# Design review: a minibinder for a putative pre-16S rRNA nuclease

The target is a putative pre-16S rRNA nuclease from Actinomycetota.

Target sequence: MDAQERSERPDPATDPGRGRRLGIDVGSVRIGVASSDPDGILATPVETVPRAKKVPRGTVSPDIARIAEIVREYEAVEVIVGLPRTLRGEKGSAATAAIAFAERLRREIPDVAIRLSDERLTTVSAARALRDSGVRARGQRQVIDQAAAVSILQGWLDERSAVMRSVGEAESATSSGDDA

Starting binder sequence: SEEIVRKKIDYIIEVARERIRKIEEPGEVVPLPAIVRLRTPPERFEEEGRRFVRRLERRLRELQREFPDFEIELLPIFEPEVRVIIIVTRRRR

Co-folded model of the target and the binder:
Amino acid sequence: MDAQERSERPDPATDPGRGRRLGIDVGSVRIGVASSDPDGILATPVETVPRAKKVPRGTVSPDIARIAEIVREYEAVEVIVGLPRTLRGEKGSAATAAIAFAERLRREIPDVAIRLSDERLTTVSAARALRDSGVRARGQRQVIDQAAAVSILQGWLDERSAVMRSVGEAESATSSGDDA
Amino acid sequence: SEEIVRKKIDYIIEVARERIRKIEEPGEVVPLPAIVRLRTPPERFEEEGRRFVRRLERRLRELQREFPDFEIELLPIFEPEVRVIIIVTRRRR
């Protein structure tokens, strides 16, 4: 019971080890995808995947199929799905859609850990910087979606790094014999 | 640390190179946002961020020479954390 609530943050006990992570921002029309380096240091954008609208029963929706393909192409060891909340912290229709998407993805790639990461701070300045640069062209919408995925994934990576360094420091202290 | 900074820069360049190879249409613009969080005291945050940006800029000039059909720009943002947006544009013929 209680272990499932802790599985939505980096946890040394369930960490899959070294390898690329994917970050996913599930929007109503489009899905932003980001990936990391194998050391889990930096998130960068990958692509924008259209949401499937209506899919015949018994088929894998094209959006799930494309995400699964990206997971295998990047050999991702973990997928982080953003869990959006309102400013009051409530789950809305976006959160419901993200949870449903994660569940469908789990069925398609059962060997890869799928995490729901609570998305409470996310002020993405990418759109403002693009306007300031004079960039107006096609791709601005994709950049916004991908920037959200980058933010989700980078937050996970930064927390993971802090947790894993904390474990390493505790192990060094015990091996040095200075602690009682 | 210096190794982590180097790895971040190396990865940004790797991603930019791969995206350049996938750009097919003249005039296509591909922004590549990244969030760079530096472990520095607050009083040195801006200085270290600008140092990171200068190092990244040198590597991007090398990449620019490798792909003369492309324009590569760097947009640094320093608040609330260091972010960079690399903008790659395929030139029109």
């Amino acid at each position: 019971m209680d272990a499932q609530e802790r599985s939505e943050r980096p946890d040394p006990a369930t960490d899959p080890g070294r390898g690329r992570r994917l970050g996913i921002d599930v929007g109503s029309v489009r899905i932003g995808v980001a990936s990391s380096d194998p050391d889990g240091i930096l998130a960068t954008p990958v692509e924008t995947v259209p949401r499937a609208k209506k899919v015949p029963r018994g088929t894998v929706s094209p959006d799930i199929a494309r995400i699964a393909e990206i997971v295998r192409e990047y050999e991702a060891v973990e997928v982080i799905v953003g869990l959006p909340r309102t400013l009051r912290g409530e789950k809305g229709s976006a959160a419901t859609a993200a949870i449903a998407f994660a569940e469908r993805l789990r069925r398609e790639i059962p060997d890869v850990a799928i995490r729901l990461s609570d998305e409470r701070l996310t002020t993405v300045s990418a759109a403002r910087a693009l306007r300031d640069s004079g960039v107006r062209a096609r791709g601005q919408r994709q950049v916004i979606d991908q920037a959200a995925a980058v933010s989700i994934l980078q937050g996970w990576l930064d927390e993971r790094s802090a947790v894993m360094r904390s474990v390493g420091e505790a192990e060094s202290a015990t091996s040095s014999g200075d602690d009682a | 640390s210096e190794e982590i900074v180097r790895k971040k820069i190396d990865y940004i360049i790797e991603v930019a190179r791969e995206r350049i190879r996938k750009i097919e249409e003249p005039g296509e613009v591909v922004p590549l946002p990244a969030i760079v969080r530096l472990r520095t005291p607050p009083e040195r945050f801006e200085e270290e961020g600008r140092r990171f940006v200068r190092r990244l800029e040198r590597r991007l000039r090398e990449l620019q020479r490798e792909f003369p059909d492309f324009e590569i720009e760097l947009l640094p943002i320093f608040e609330p954390e260091v972010r960079v947006i690399i903008i790659v544009t395929r030139r029109r013929r």

All structures and effects on binding described here are computed predictions, not measurements.

## Trial 1: E25G and I35L

The starting design is the first template, meaning the best design so far, on which each trial is built and judged. E25G changes a binder loop residue with no steady target contact. I35L changes a first-strand residue that rests against S151 and Q154 on a target helix.

The variant ranks worse and has no reliable pose. Leucine keeps the size and hydrophobicity of isoleucine but branches differently, while glycine loosens the backbone. Either could be responsible.

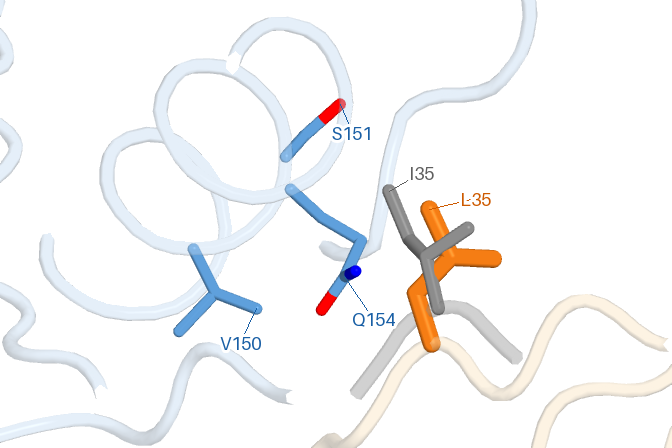
I35L is shown with the old side chain in gray, the new one in orange, and target V150, S151 and Q154 in blue. These views use one predicted model apiece and draw its polar contacts as dashes; the description keeps to bonds found in a majority of the models.

## Trial 2: I35M

Methionine alone replaces binder I35, the residue lying against target S151 and Q154.

Predicted affinity is much lower, and the binder cannot be placed with confidence. Because methionine is also hydrophobic, the likely issue is shape: a long, flexible chain may fit this helix face less well than compact, β-branched isoleucine.

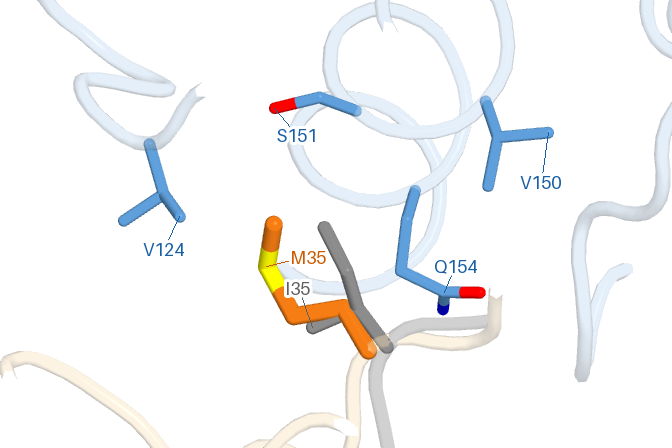
I35M is shown with target V124, V150, S151 and Q154.

## Trial 3: K8W

Binder K8, in the first helix, leans on I41 in a target loop. K8W exchanges its flexible, charged chain for a broad aromatic ring system.

The substitution is predicted to be very damaging. No dependable pose emerges to show new contacts, but tryptophan may be too bulky and rigid for the space beside this loop.

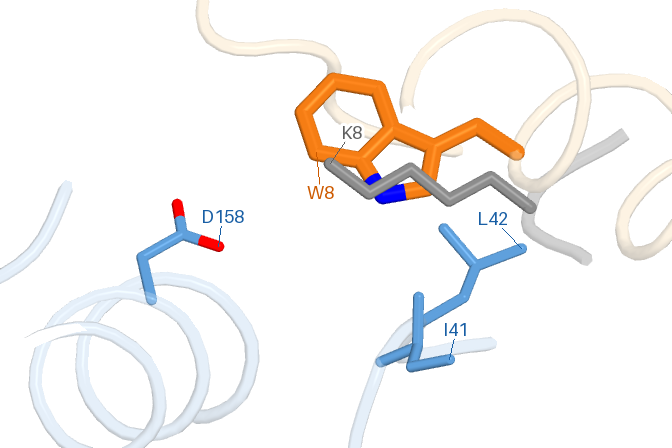
K8W appears with target I41, L42 and D158.

## Trial 4: E79L

E79L puts a hydrophobic side chain in place of an acidic one, at a binder loop position that makes no lasting contact with the target.

The result is a predicted loss, with an uncertain pose. Interface contacts do not explain it, though leucine may suit a loop facing water less well than glutamate does.

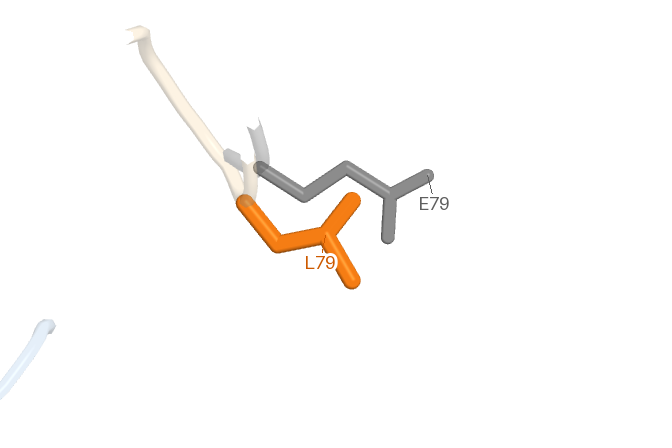
E79L is shown with no target residue close enough to draw.

## Trial 5: I35S

I35S places a small hydroxyl side chain where the binder's isoleucine meets target S151 and Q154, both polar residues.

This design ranks far worse than the template, and its position on the target is unresolved. Polar neighbors do not necessarily call for a polar partner. Isoleucine probably covers their carbon atoms with a fit that neither serine nor methionine reproduces.

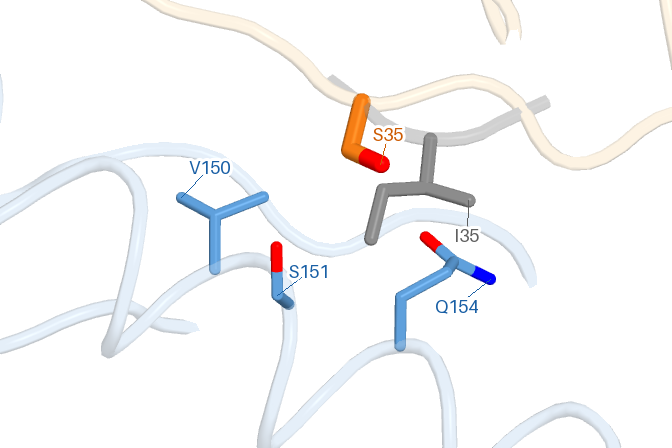
I35S is drawn beside target V150, S151 and Q154.

## Trial 6: L32W and V36L

Both substitutions enlarge residues in the binder's first strand. L32 touches target P45, whereas binder V36 has no consistent partner on the target.

Together they are predicted to be very harmful, and no trustworthy pose results. Added bulk could crowd the target loop or disturb the binder's own strand packing, but the two effects cannot be separated.

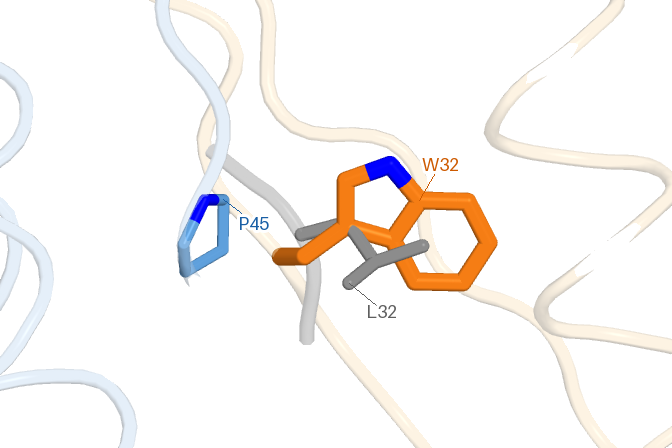
L32W is shown next to target P45.

## Trial 7: K7I and L75G

K7I replaces a lysine in the binder's first helix that forms a salt bridge with target D39 and touches target I41. L75G removes a second-strand side chain that meets target S133.

The predicted loss is large, and the modelled complex is too uncertain to interpret. Isoleucine cannot keep the charge pairing, and glycine both gives up packing and tends to destabilize strands. Either or both may matter.

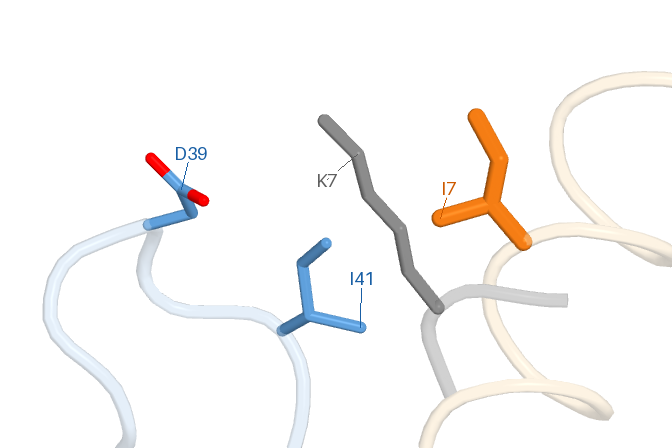
K7I appears with target D39 and I41.

## Trial 8: V15Q and L32V

Binder V15, in the first helix, sits against target T44, and binder L32 sits against the adjacent target P45. V15Q makes the former longer and polar, while L32V shortens the latter.

Predicted affinity is far lower, with no convincing pose. The pair may weaken the nonpolar cover over this target strand, although neither substitution is tested alone.

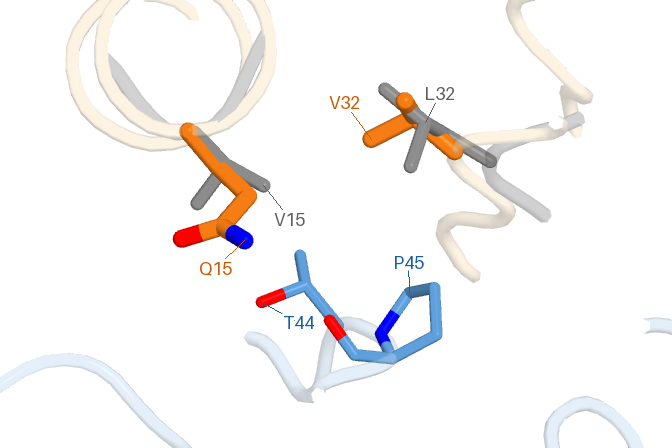
V15Q and L32V are shown with target T44 and P45, with the variant laid onto the template's pose.

## Trial 9: P33A

Binder P33, in the first strand, contacts target P45 and A147. P33A reduces its ring to a methyl group and frees the backbone NH.

The variant ranks worse, and its placement is unreliable. A plausible reading is that alanine offers too little nonpolar surface to fill the space between the target's strand and helix.

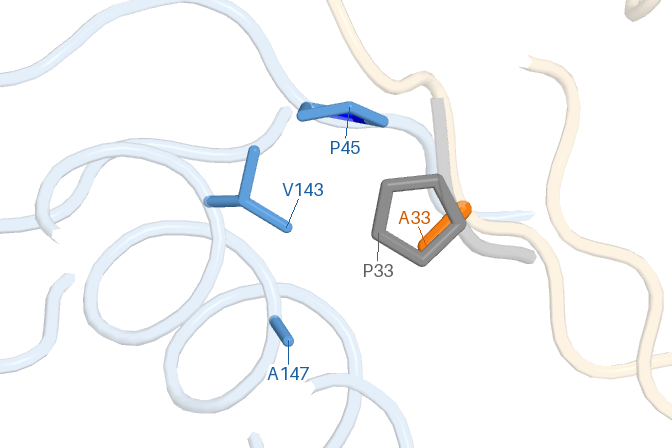
P33A is shown with target P45, V143 and A147, with the variant superimposed on the template's pose.

## Trial 10: L32K and R39S

L32K introduces a positive charge where the binder touches target P45. R39S removes one from a binder loop, where it lies near the like charge of target R165.

The combination is predicted to be strongly damaging and yields no clear pose. Any relief of repulsion appears to be outweighed, perhaps because lysine suits the proline surface poorly or because the binder's arginine has a use of its own.

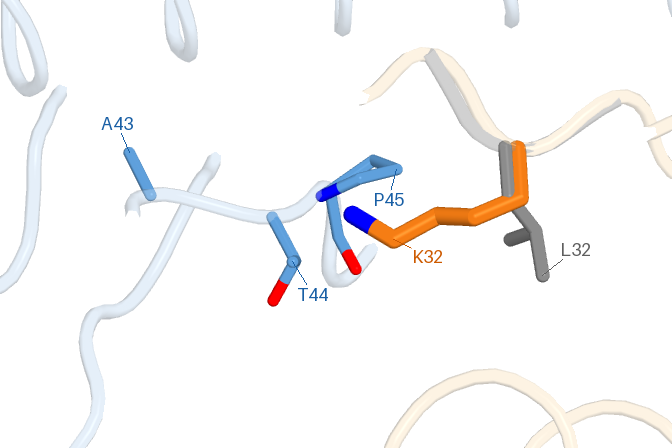
L32K is shown with target A43, T44 and P45, with the variant overlaid on the template's pose.

## Trial 11: K8I and P33L

K8I puts a branched hydrophobic residue at the binder helix position touching target I41. P33L puts another at the strand position touching target P45 and A147.

Predicted affinity is higher, and both substitutions are carried forward in the new template.

Binder I8 now contacts target L42 as well as I41, and binder L33 meets target A147 and V150. Elsewhere, binder R19 gains a hydrogen bond to the backbone of target P45, binder P31 reaches target Q142, and binder L32 reaches target T44. The salt bridge from binder K7 to target D39 is lost. Medium-sized aliphatic chains plausibly fit these hydrophobic patches better than tryptophan at position 8 or alanine at position 33, but the credit cannot be divided between them.

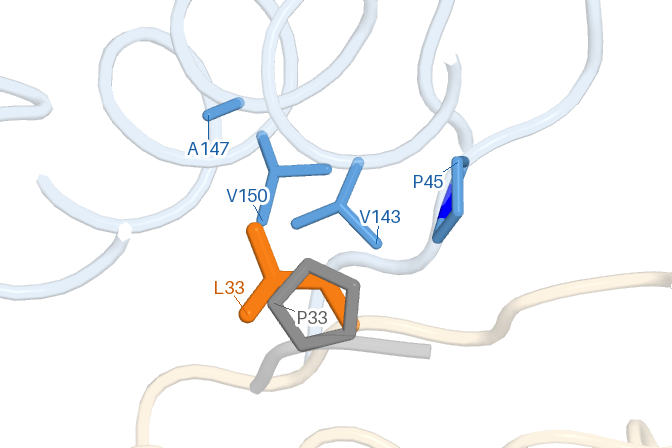
P33L is drawn with target P45, V143, A147 and V150.

## Trial 12: L32R and L75S

In the new template, binder L32 lies against target T44 and P45, and binder L75 against target S133. L32R and L75S make these positions charged and polar, respectively.

The pair ranks far worse, and no pose can be assigned with confidence. Losing the leucines may cost packing at the interface or within the binder. Neither position has been changed alone, so the individual costs are unknown.

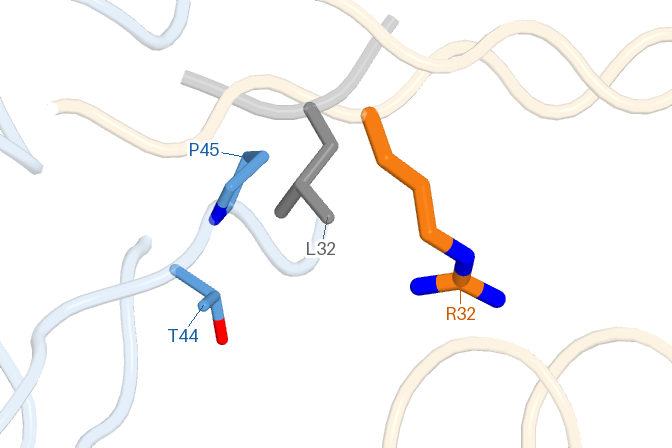
L32R appears beside target T44 and P45.

## Trial 13: P31S

Binder P31, in the first strand, rests on Q142 and V143 of the target helix. P31S replaces its ring with a small polar side chain.

The predicted gain is large, and S31 joins I8 and L33 in the template.

Binder S31 hydrogen-bonds to the backbone of target G139, fits against target G139 and Q142, and uses its own backbone to bond with target Q142 and Q146. Binder V29 also gains a backbone hydrogen bond to target Q142. In addition, binder L33 reaches target V143 and binder R39 meets target R165, while binder L32 leaves target T44 and P45. Serine supplies a hydroxyl and a backbone NH, both absent from proline, which probably lets the strand settle against the polar groups of this helix.

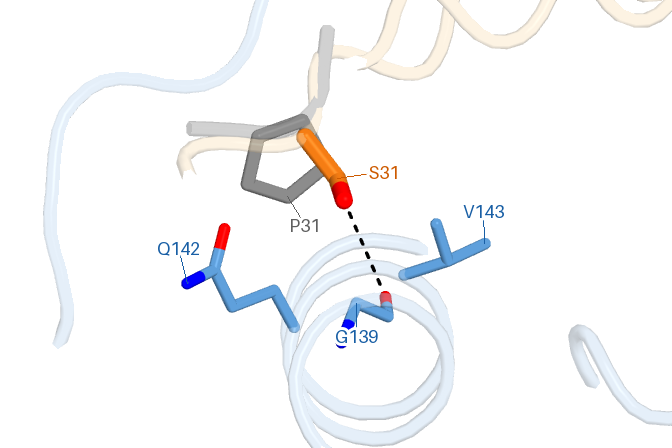
P31S is shown with target G139, Q142 and V143.

## Trial 14: I85F

Binder I85, in the third strand, contacts the hydrophobic target residues L130 and V143. I85F offers them a larger, aromatic side chain.

The substitution is predicted to be very harmful. F85 touches the same residues, but binder V29 and S31 lose their backbone hydrogen bonds to target Q142, and S31 loses its bond to target G139. The ring may act as a wedge, holding the first strand out of hydrogen-bonding position.

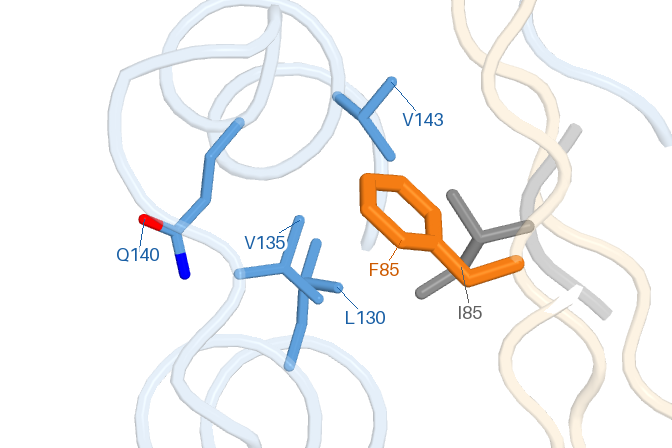
I85F is drawn with target L130, V135, Q140 and V143.

## Trial 15: V30S and Q64L

V30S changes a residue in the binder's first strand that only grazes target Q142. Q64L changes one in the second helix with no steady target contact.

Predicted affinity is much lower than the template's. S30 still just brushes target Q142, and L64 remains off the interface. Binder S31 loses its packing with target Q142 and its backbone bond to target Q146. Binder R39 no longer rests on target R165, although binder L32 regains target P45. Valine favors strand geometry and may help to hold its neighbor in place, but an effect of Q64L on the fold is also possible.

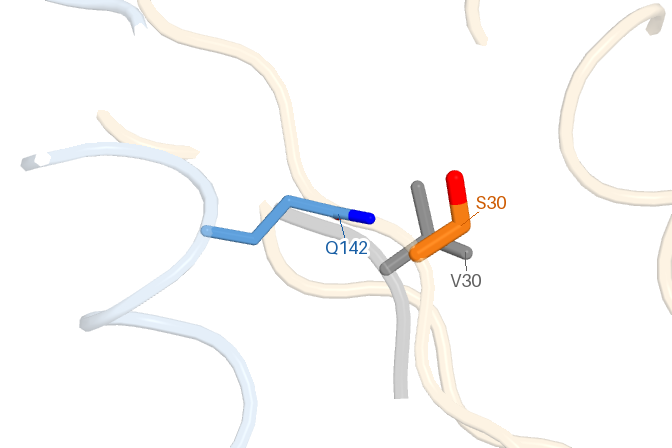
V30S appears next to target Q142.

## Trial 16: I77G

I77G removes the side chain by which the binder's second strand touches A129 in a target loop.

The design ranks worse. G77 has no steady contact, binder I87 parts from target V135, and binder S31 loses its packing with target Q142 and its backbone bond to target Q146. New contacts from binder R83 to target A129 and from binder L32 to target P45 do not compensate. The isoleucine probably helps to seat the whole sheet, through packing or strand stiffness.

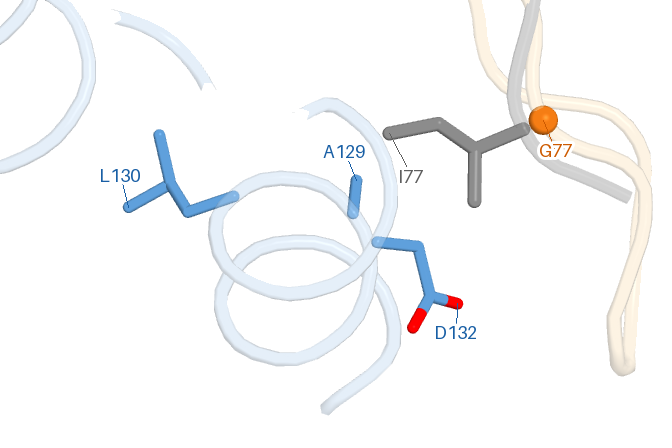
I77G is shown with target A129, L130 and D132.

## Trial 17: R21E and E79M

R21E reverses a charge in the binder's first helix, and E79M removes one from a binder loop. Neither original residue touches the target consistently.

The outcome is a predicted loss. The new residues make no steady contact either, and binder S31 loses its packing against target Q142. The contacts do not show why, so an indirect effect on the binder's shape or charge balance is only a possibility.

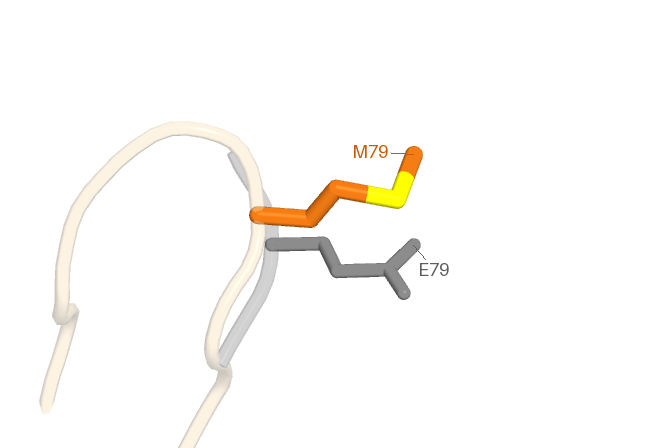
E79M is shown with no target residue near enough to include.

## Trial 18: Q64L and E79M

Q64L and E79M together make the binder's second helix and a loop more hydrophobic, at positions without regular target contacts.

This variant ranks far worse. Neither new side chain engages the target, yet the pose shifts. Binder V29 and S31 lose their backbone bonds to target Q142, and S31 also loses its packing there. Both pairs containing Q64L give large predicted losses, which casts suspicion on it without isolating it. The cause of the shift is unclear.

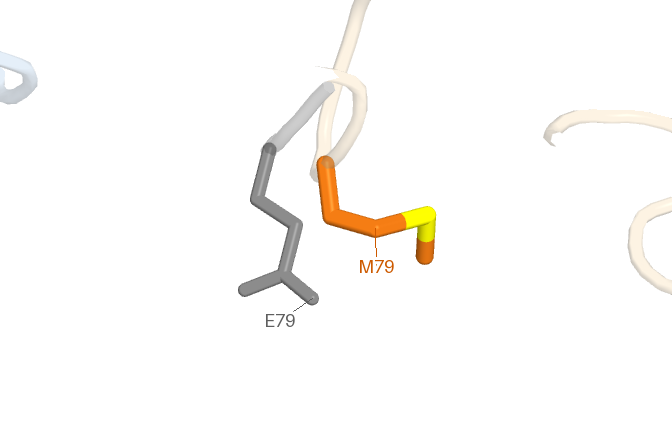
E79M is shown with the template laid onto the variant's pose and no target residue close enough to draw.

## The final design

The best design is the template from trial 13, carrying K8I, P31S and P33L. It ranks far better than the starting design, and its interface is predicted with confidence.

Final binder sequence: SEEIVRKIIDYIIEVARERIRKIEEPGEVVSLLAIVRLRTPPERFEEEGRRFVRRLERRLRELQREFPDFEIELLPIFEPEVRVIIIVTRRRR

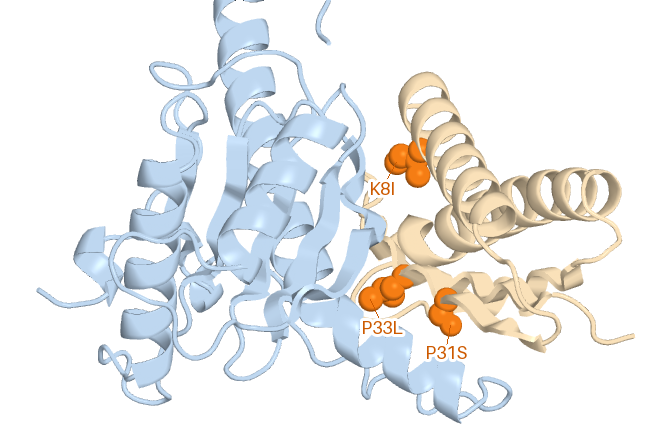
The whole final complex is shown with the target in pale blue, the binder in pale orange, and the side chains from K8I, P31S and P33L as orange spheres.

## What this target wants from a binder

The predictions favor a first strand that hydrogen-bonds to target G139, Q142 and Q146. Serine at binder position 31 gives the clearest gain from a single substitution, and the backbones of binder V29 and L33 extend the network. Farther along the target helix, branched aliphatic side chains are favored: binder L33 against target V143 and A147, and binder I35 against target V150, S151 and Q154. Beyond them, binder R37 pairs with target D158.

On the binder's first helix, the favored design covers target I41, L42 and T44 with the compact hydrophobic residues I8, I12 and V15. Binder Y11 hydrogen-bonds to target R20 and the backbone of target S36, and binder R19 to the backbone of target P45. The salt bridge from binder K7 to target D39 is present again in the final model. Binder Y11, I12, R19 and R37 are never varied, so their roles rest on modelled contacts alone.

Across the rest of the sheet, the predictions favor keeping binder I77 against target A129 and binder I85 against target L130 and V143. In the model, binder I87 adds packing with target V135, and binder R83 a hydrogen bond to target S125.

The predictions disfavor aromatic bulk at binder positions 8 and 85, proline at 31, alanine at 33, methionine or serine at 35, and glycine at 77. Paired substitutions give weaker grounds for retaining binder V30, L32 and L75. Positions away from the target also call for care: every variant with a hydrophobic replacement for binder Q64 or E79 has lower predicted affinity, so the original polar side chains remain the favored choice there.